A glutamate sits in a loop of this Vibrio porin, right after two other acidic residues, and the starting nanobody meets it with its N-terminus, CDR1 and CDR3. Structures and outcomes here are all computed, so read every effect on binding as a prediction.

The porin: MKKTLLALIIVSYPLYASENLERLSPSYAGGALQGNYYKSESDSEAGIKLQVGNGKIAGTLDYVNVEDEGEHYGATNLGFKFKTSGLFGGAEINLHSDEHFRHYGNIDPEYGFHFGYDFNPNLYVMWERDKADFDNQNNDYSTVSGDVKQDVVKLGGQMPLSNSVYLTGNIGWLQQQIDIDEHHSSVSDRTERRGIADVGIQYINANGFNVGVDVAYNDETSVNFVIGRYF

The starting nanobody: QVQLVESGGGLVQAGGSLRLSCAASGFKRKFILGAWYRQAPGKEREWVAAIWSDGDDTKYADSVKGRFTISRDNAKNTVYLQMNSLKPEDTAVYYCYVLTRFQYWGQGTQVTVSA

Backbone model:
Amino acid sequence: MKKTLLALIIVSYPLYASENLERLSPSYAGGALQGNYYKSESDSEAGIKLQVGNGKIAGTLDYVNVEDEGEHYGATNLGFKFKTSGLFGGAEINLHSDEHFRHYGNIDPEYGFHFGYDFNPNLYVMWERDKADFDNQNNDYSTVSGDVKQDVVKLGGQMPLSNSVYLTGNIGWLQQQIDIDEHHSSVSDRTERRGIADVGIQYINANGFNVGVDVAYNDETSVNFVIGRYF
Amino acid sequence: QVQLVESGGGLVQAGGSLRLSCAASGFKRKFILGAWYRQAPGKEREWVAAIWSDGDDTKYADSVKGRFTISRDNAKNTVYLQMNSLKPEDTAVYYCYVLTRFQYWGQGTQVTVSA
């Protein structure tokens, strides 16, 4: 409902930007098909993700191919997520990974879950926990095994720069617990803690096509490019 | 390509010393953990010593505590095991182990301690 030119501008702008703001939140539970390319000093990654949902619940299927330390390996993950009245959450499981590939941290956990809250279309808080087990699966006289548990708490958001261009960002705290076992005895364990952050720019047009880039810091600097479509 | 190469093994009399080296190449990231394992004939591979990436946190198996010292040189990407007061029971193939995102094993170096 429009009363004045000023009221029209204010009302019209937030409504269009609000739809794309929801798409940029981790709580987004609608449809998307996106590809990405990630690059850091240590590794690179190419991925594709399909999300199918109705705005309240969604399923996700993703595949990543990682280049790290001269090796190429892939992983496939399945996820479920939900949102209601600002609350959101989900769980993720690894369906398949290359046998010699051990993920720990945030690339391909064996399983994980997340919970969060959208304070408004621009601002959210989120907690994420992931776990990855590793062992020497050759069984050639080796008994080395262990796990990595990772927790991330972050405050994040998105804001319009125009009708089609958005600024995104997160600041967070990461904790990793690494436990290494030998013959059912803990050989070594360690907890590592650090701050993390990212900032990005996203273009989203009226048809839901998107292109974006973000720069992140997590012990090292990385860049991620994304291209896809919301539907 | 990642490679671990052990060196410094050999034959030594009981009470003697050896220094093992594990040179790592092809890594793009810091070690999380460096370690030494050993395997005597007819036995399973056993852990000997470990050192975390920051170089200050070390742990030892009870059978070698006080005699062996693990250390590292981050500039050379090398893990060392100084073995003093060697016993015939220390005779084994010694393996370097490195944990980054992945687990890596060296090919082993023979240590033989004669009575």

Numbering runs sequentially along each chain, without an antibody scheme. The glutamate is porin E69, and the site extends to a patch around F134 and V144 and to strands carrying I180, E182 and R190. Each trial mutates the template, the best nanobody so far.

## Trial 1: R29I/L99G/Q103K

Nanobody R29 forms salt bridges with porin D43 and D68, while L99 rests on I180 and Q103 on F134. Replacing all three is expected to hurt. The complex cannot be placed with confidence, so any explanation, such as lost charge pairing and packing, is a guess.

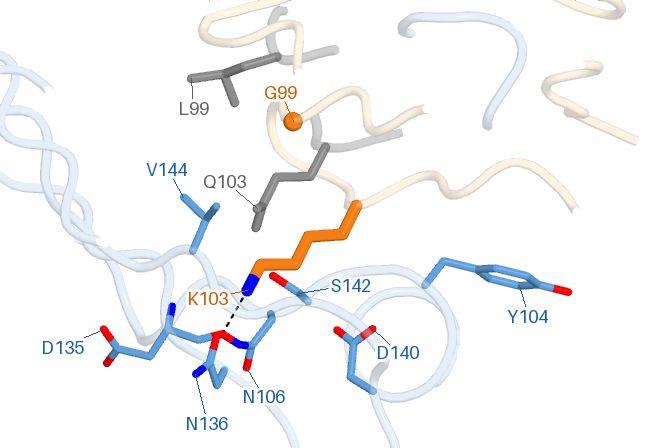
Q103K and L99G near porin Y104, N136 and V144, with old side chains gray, new ones orange and porin residues blue. Each close-up shows one of several predicted models, with close polar atoms joined by dashes; a bond that most other predictions lack is treated as absent in the text.

## Trial 2: L33Y

In CDR1, L33 lies against porin I180. Tyrosine here is expected to help, and it enters the template. Y33 keeps the I180 contact and adds a hydrogen bond to porin E182, probably because a ring tipped with a hydroxyl suits both neighbors.

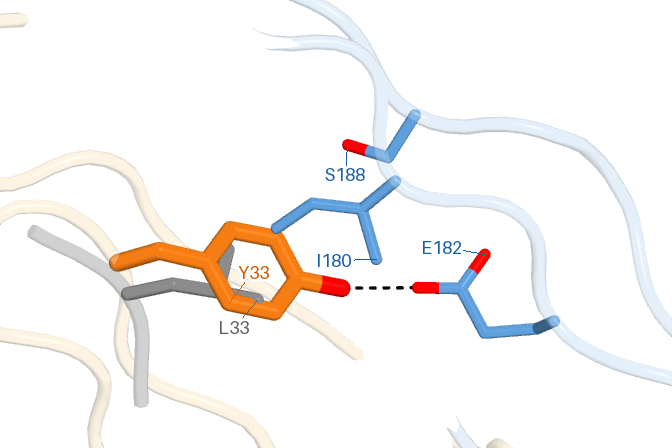
L33Y with porin I180, E182 and S188.

## Trial 3: Y33E

Glutamate now replaces the tyrosine that spans porin I180 and E182. The change is expected to hurt badly. E33 still reaches I180, but it trades the hydrogen bond for a negative charge beside E182, making repulsion the likely cause.

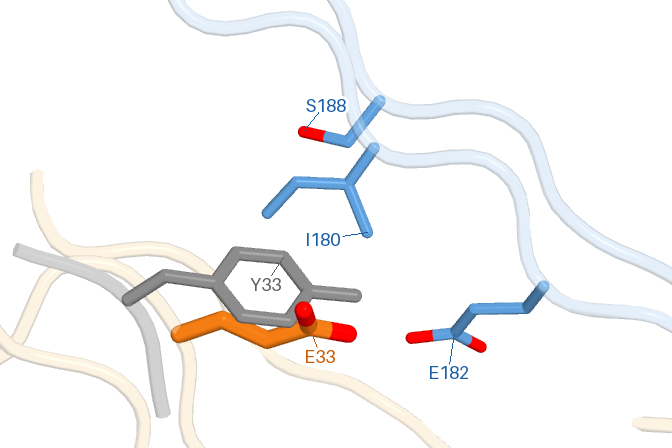
Y33E with porin I180 and E182.

## Trial 4: G26D/R101N/Q103L

Nanobody G26 grazes porin E69, R101 pairs with D43, E45, D68 and D108, and Q103 lies on F134. Together, these mutations are expected to help, and all are carried forward.

D26 remains peripheral, N101 hydrogen-bonds to porin D68, and L103 leans on N136, while nanobody L99 gains contact with F134. The contacts do not explain why giving up so many salt bridges pays, and no single mutation can take the credit.

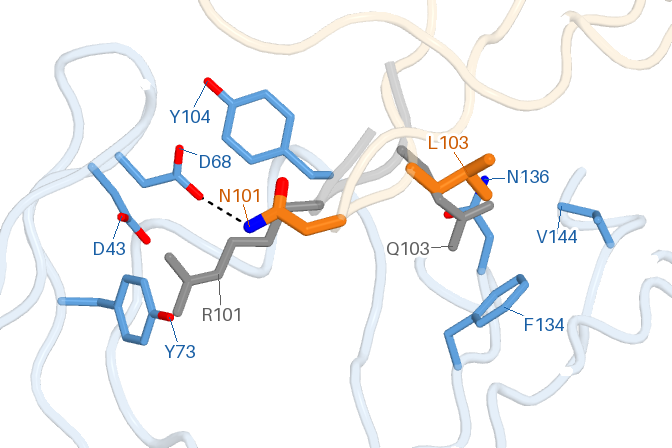
R101N and Q103L with porin D43, D68, F134 and N136.

## Trial 5: A50S/D54S/Y104F

A50 brushes porin E182, D54 forms a salt bridge with R190, and nanobody Y104 lies against the porin's own Y104. This set is expected to help and becomes the template.

S50 makes only light contact, and S54 hydrogen-bonds to R190. Nanobody F104 stays on porin Y104, where nanobody F102 now joins it. A snugger aromatic cluster may be the benefit.

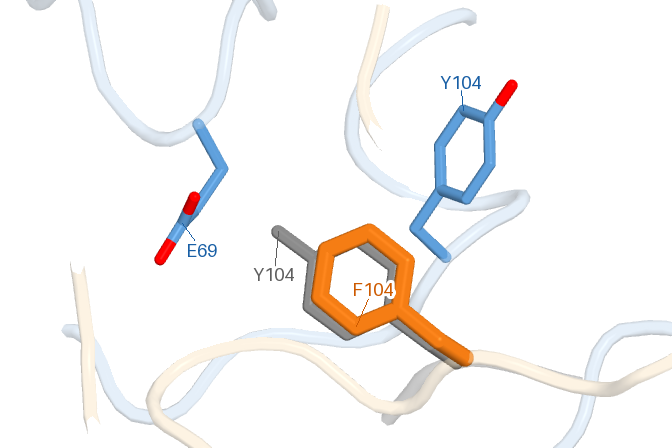
Y104F with porin E69 and Y104.

## Trial 6: T100S/L103Q/F104Y

T100 has no stable partner, L103 now sits on porin F134 and V144, and F104 on porin Y104. The three substitutions are expected to hurt considerably.

S100 hardly reaches the porin. Q103 keeps F134 and bonds to the D135 backbone but leaves V144, and the new tyrosine only skims E69. Reduced nonpolar packing is a plausible cause.

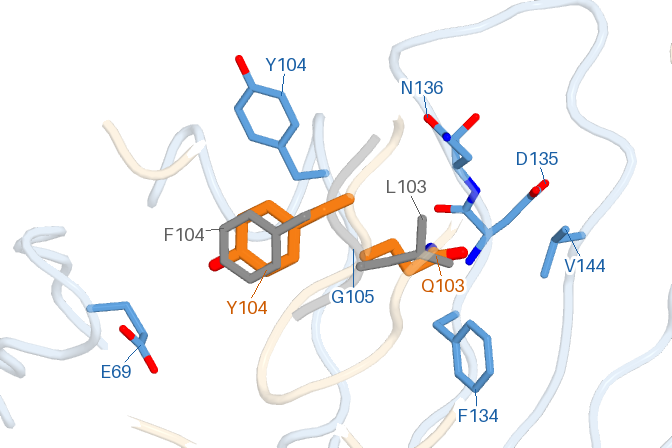
L103Q and F104Y with porin E69, Y104, F134 and V144.

## Trial 7: F27K/S54Y/F104Y

Nanobody F27 rests on porin E69, S54 bonds to R190, and F104 meets porin Y104. Changing them is expected to hurt.

Each replacement touches the same partner, but K27 makes no salt bridge and Y54 loses the hydrogen bond. Nanobody K28 also loses its pairing with porin E67, so several losses may add up.

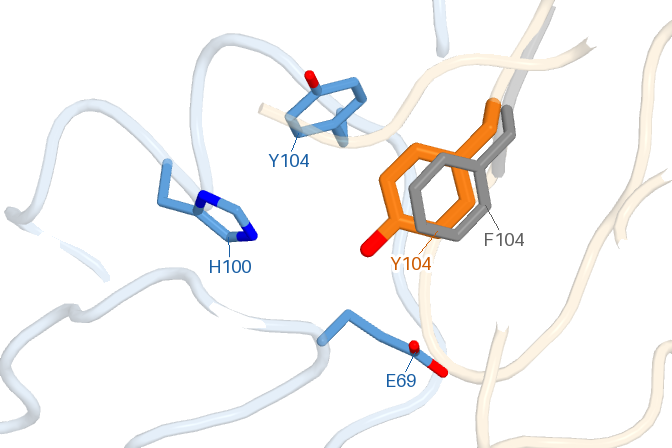
F104Y with porin E69, H100 and Y104.

## Trial 8: I32L/Y97W/T100R

I32 and T100 contribute little contact, whereas Y97 packs against porin V144 and E182 and hydrogen-bonds to the latter. This combination is expected to hurt substantially.

L32 stays marginal, and W97 touches V144 and I180 but leaves E182. R100 gains salt bridges to porin D68 and E69, while nanobody K28 loses its own to E67. The new charge pairs apparently cannot offset the losses.

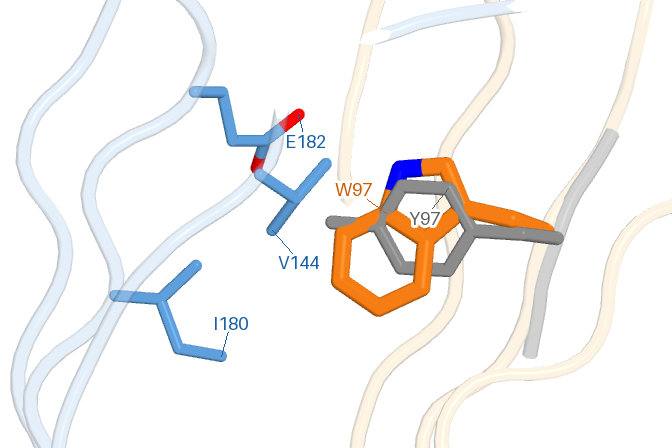
Y97W with porin V144, I180 and E182.

## Trial 9: S50A/N101R/L103Q

S50 lightly touches porin E182 and S188, N101 bonds to D68, and L103 covers F134 and V144. Restoring the starting residues is expected to hurt.

A50 has no steady partner, R101 recovers its salt bridges, and Q103 again leaves V144. Nanobody Y97 also loses its hold on porin E182, which may matter more than the recovered charge pairs.

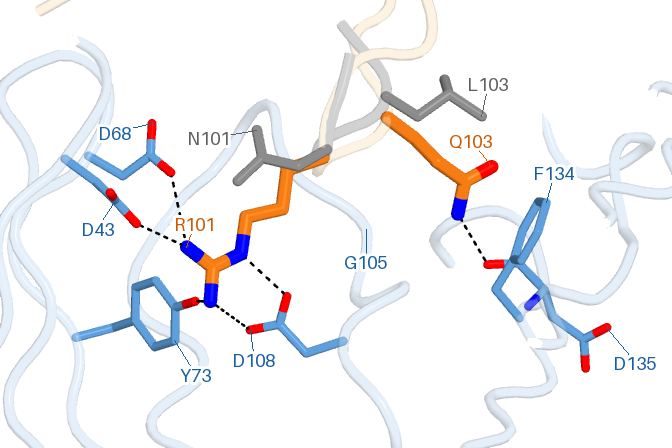
N101R and L103Q with porin D43, D68, D108 and F134.

## Trial 10: F27K/Y97R/L99I

These mutations replace F27 on porin E69, Y97 on V144 and E182, and L99 on F134. They are expected to hurt severely. No reliable binding arrangement emerges, so contacts cannot say why.

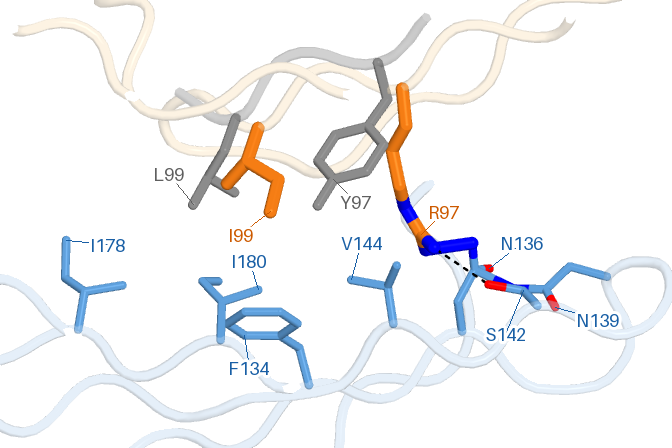
Y97R and L99I near porin F134, V144 and I180.

## Trial 11: S54D

S54, which hydrogen-bonds to porin R190, returns to aspartate. Predicted binding is essentially unchanged, and the template keeps serine. D54 restores the salt bridge, so either interaction seems adequate. The gain in trial 5 therefore probably came from its other mutations.

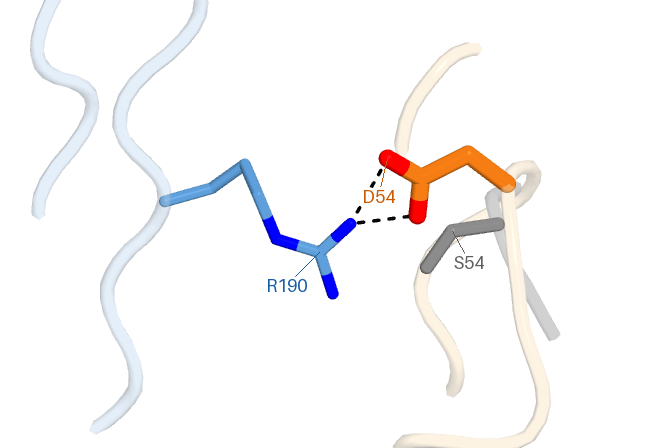
S54D with porin R190.

## Trial 12: A35V/L103Q/F104I

A35 sits at the edge of porin E182, L103 on F134 and V144, and F104 against porin Y104. The trio is expected to hurt a great deal.

V35 adds little, Q103 gives up V144, and I104 finds no lasting partner. As in trial 6, weaker packing by CDR3 could be responsible.

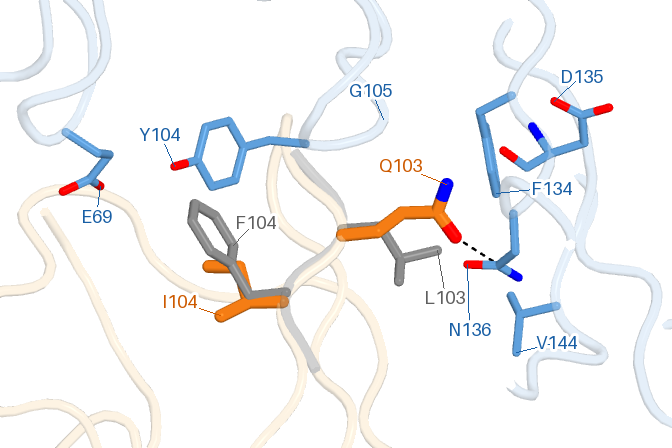
L103Q and F104I with porin Y104, F134 and V144.

## Trial 13: Y97R

Y97, the partner of porin V144 and E182, is now mutated alone. Arginine is expected to hurt sharply. R97 lies on N136 and V144 and, despite its charge, does not pair with E182. As with tryptophan in trial 8, that link disappears, suggesting that tyrosine's geometry matters.

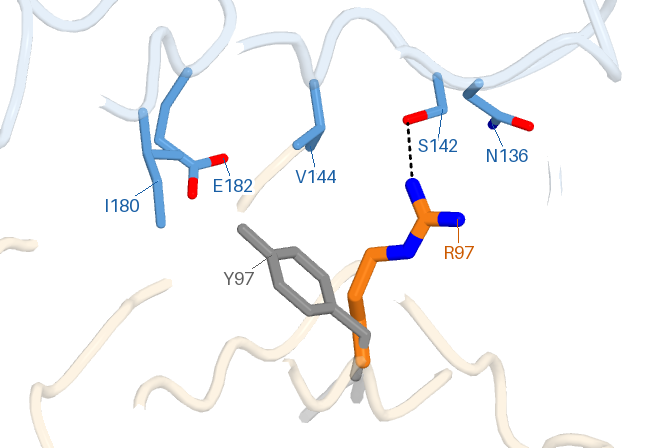
Y97R with porin N136, V144 and E182.

## Trial 14: F27I/L99V/F102L

F27 touches porin E69, L99 touches F134, and F102 nestles among porin Y73, F101 and Y104. Smaller side chains at these positions are expected to hurt greatly.

I27 holds on to E69, but V99 loses F134 and L102 makes only glancing contacts. Both probably fall short of the rings their predecessors reached.

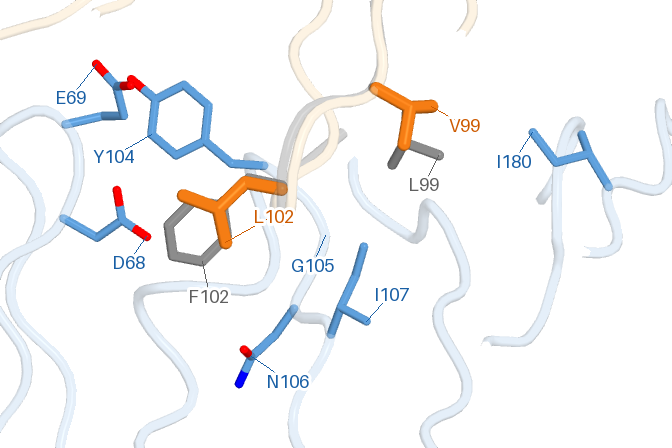
F102L and L99V with porin D68, Y104, I107 and I180.

## Trial 15: S50N/L99F/L103Q

S50 skims porin E182 and S188, while L99 and L103 share F134. Swapping all three is expected to hurt heavily.

N50 gains a hydrogen bond to S188, and F99 and Q103 both keep F134. However, Q103 loses V144, and nanobody V2 and F27 come off E69. The bulkier residues may shift the fit, though the mutations cannot be separated.

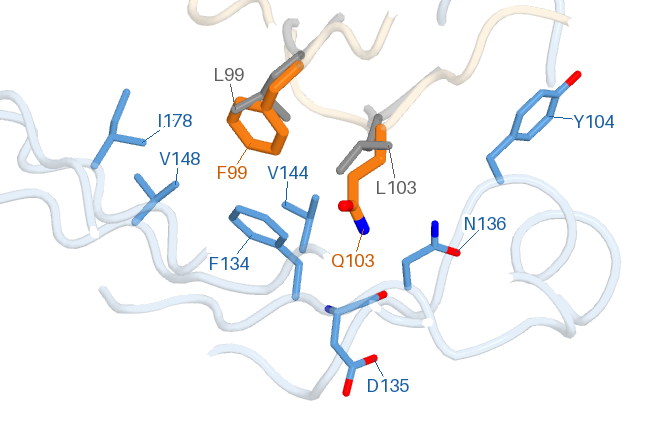
L103Q and L99F with porin F134, D135 and V144.

## Trial 16: Y33R

Y33 lies across porin I180 and E182, hydrogen-bonding to the glutamate. Arginine is expected to make little difference, so tyrosine stays. R33 keeps I180 and forms a salt bridge with E182. That fits the whole series: tyrosine and arginine can serve both neighbors, leucine only one, and glutamate likely repels E182.

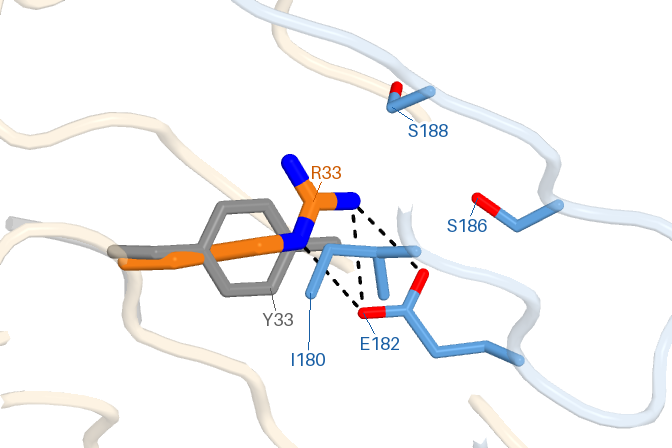
Y33R with porin I180 and E182.

## What the porin wants

The best design is the template from trial 5, carrying G26D/L33Y/A50S/D54S/R101N/Q103L/Y104F. It is predicted to bind far better than the start, with moderate confidence in the modeled interface.

Its sequence: QVQLVESGGGLVQAGGSLRLSCAASDFKRKFIYGAWYRQAPGKEREWVASIWSSGDDTKYADSVKGRFTISRDNAKNTVYLQMNSLKPEDTAVYYCYVLTNFLFWGQGTQVTVSA

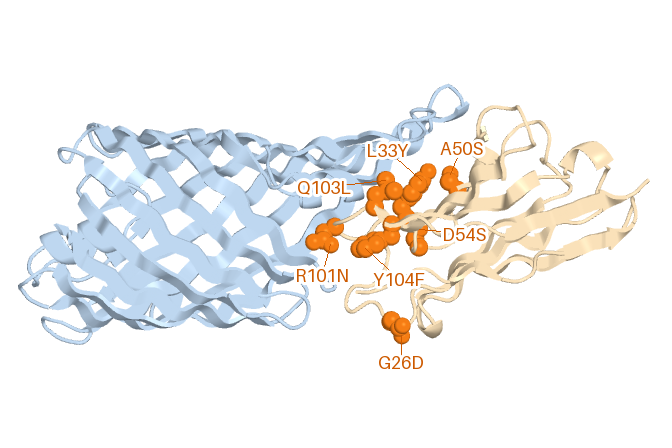
The final complex, with the porin pale blue, the nanobody pale orange and side chains that differ from the start as orange spheres.

The clearest predictions concern the nanobody residues facing porin E182. They favor tyrosine or arginine at 33, able to pack on I180 and donate a hydrogen bond, and tyrosine at 97. Position 54 accepts serine or aspartate opposite porin R190, alongside nanobody W52, which makes broad contact but was never varied.

With evidence only from combined mutations, the predictions also favor leucines at 99 and 103 over the porin's F134/V144 patch, and phenylalanines at 102 and 104 against its aromatic rings. At the acidic loops, the best design retains F27, K28 and R29, with neutral asparagine at 101.

The predictions argue against glutamate at 33, arginine at 97, and shrinking the nonpolar side chains of CDR3. Every trial that put glutamine back at 103 also fared worse, though never with that change alone. Acidic as this site is, extra positive charge brings no predicted gain in these trials, and well-placed hydrogen bonds and close packing look like the better guide.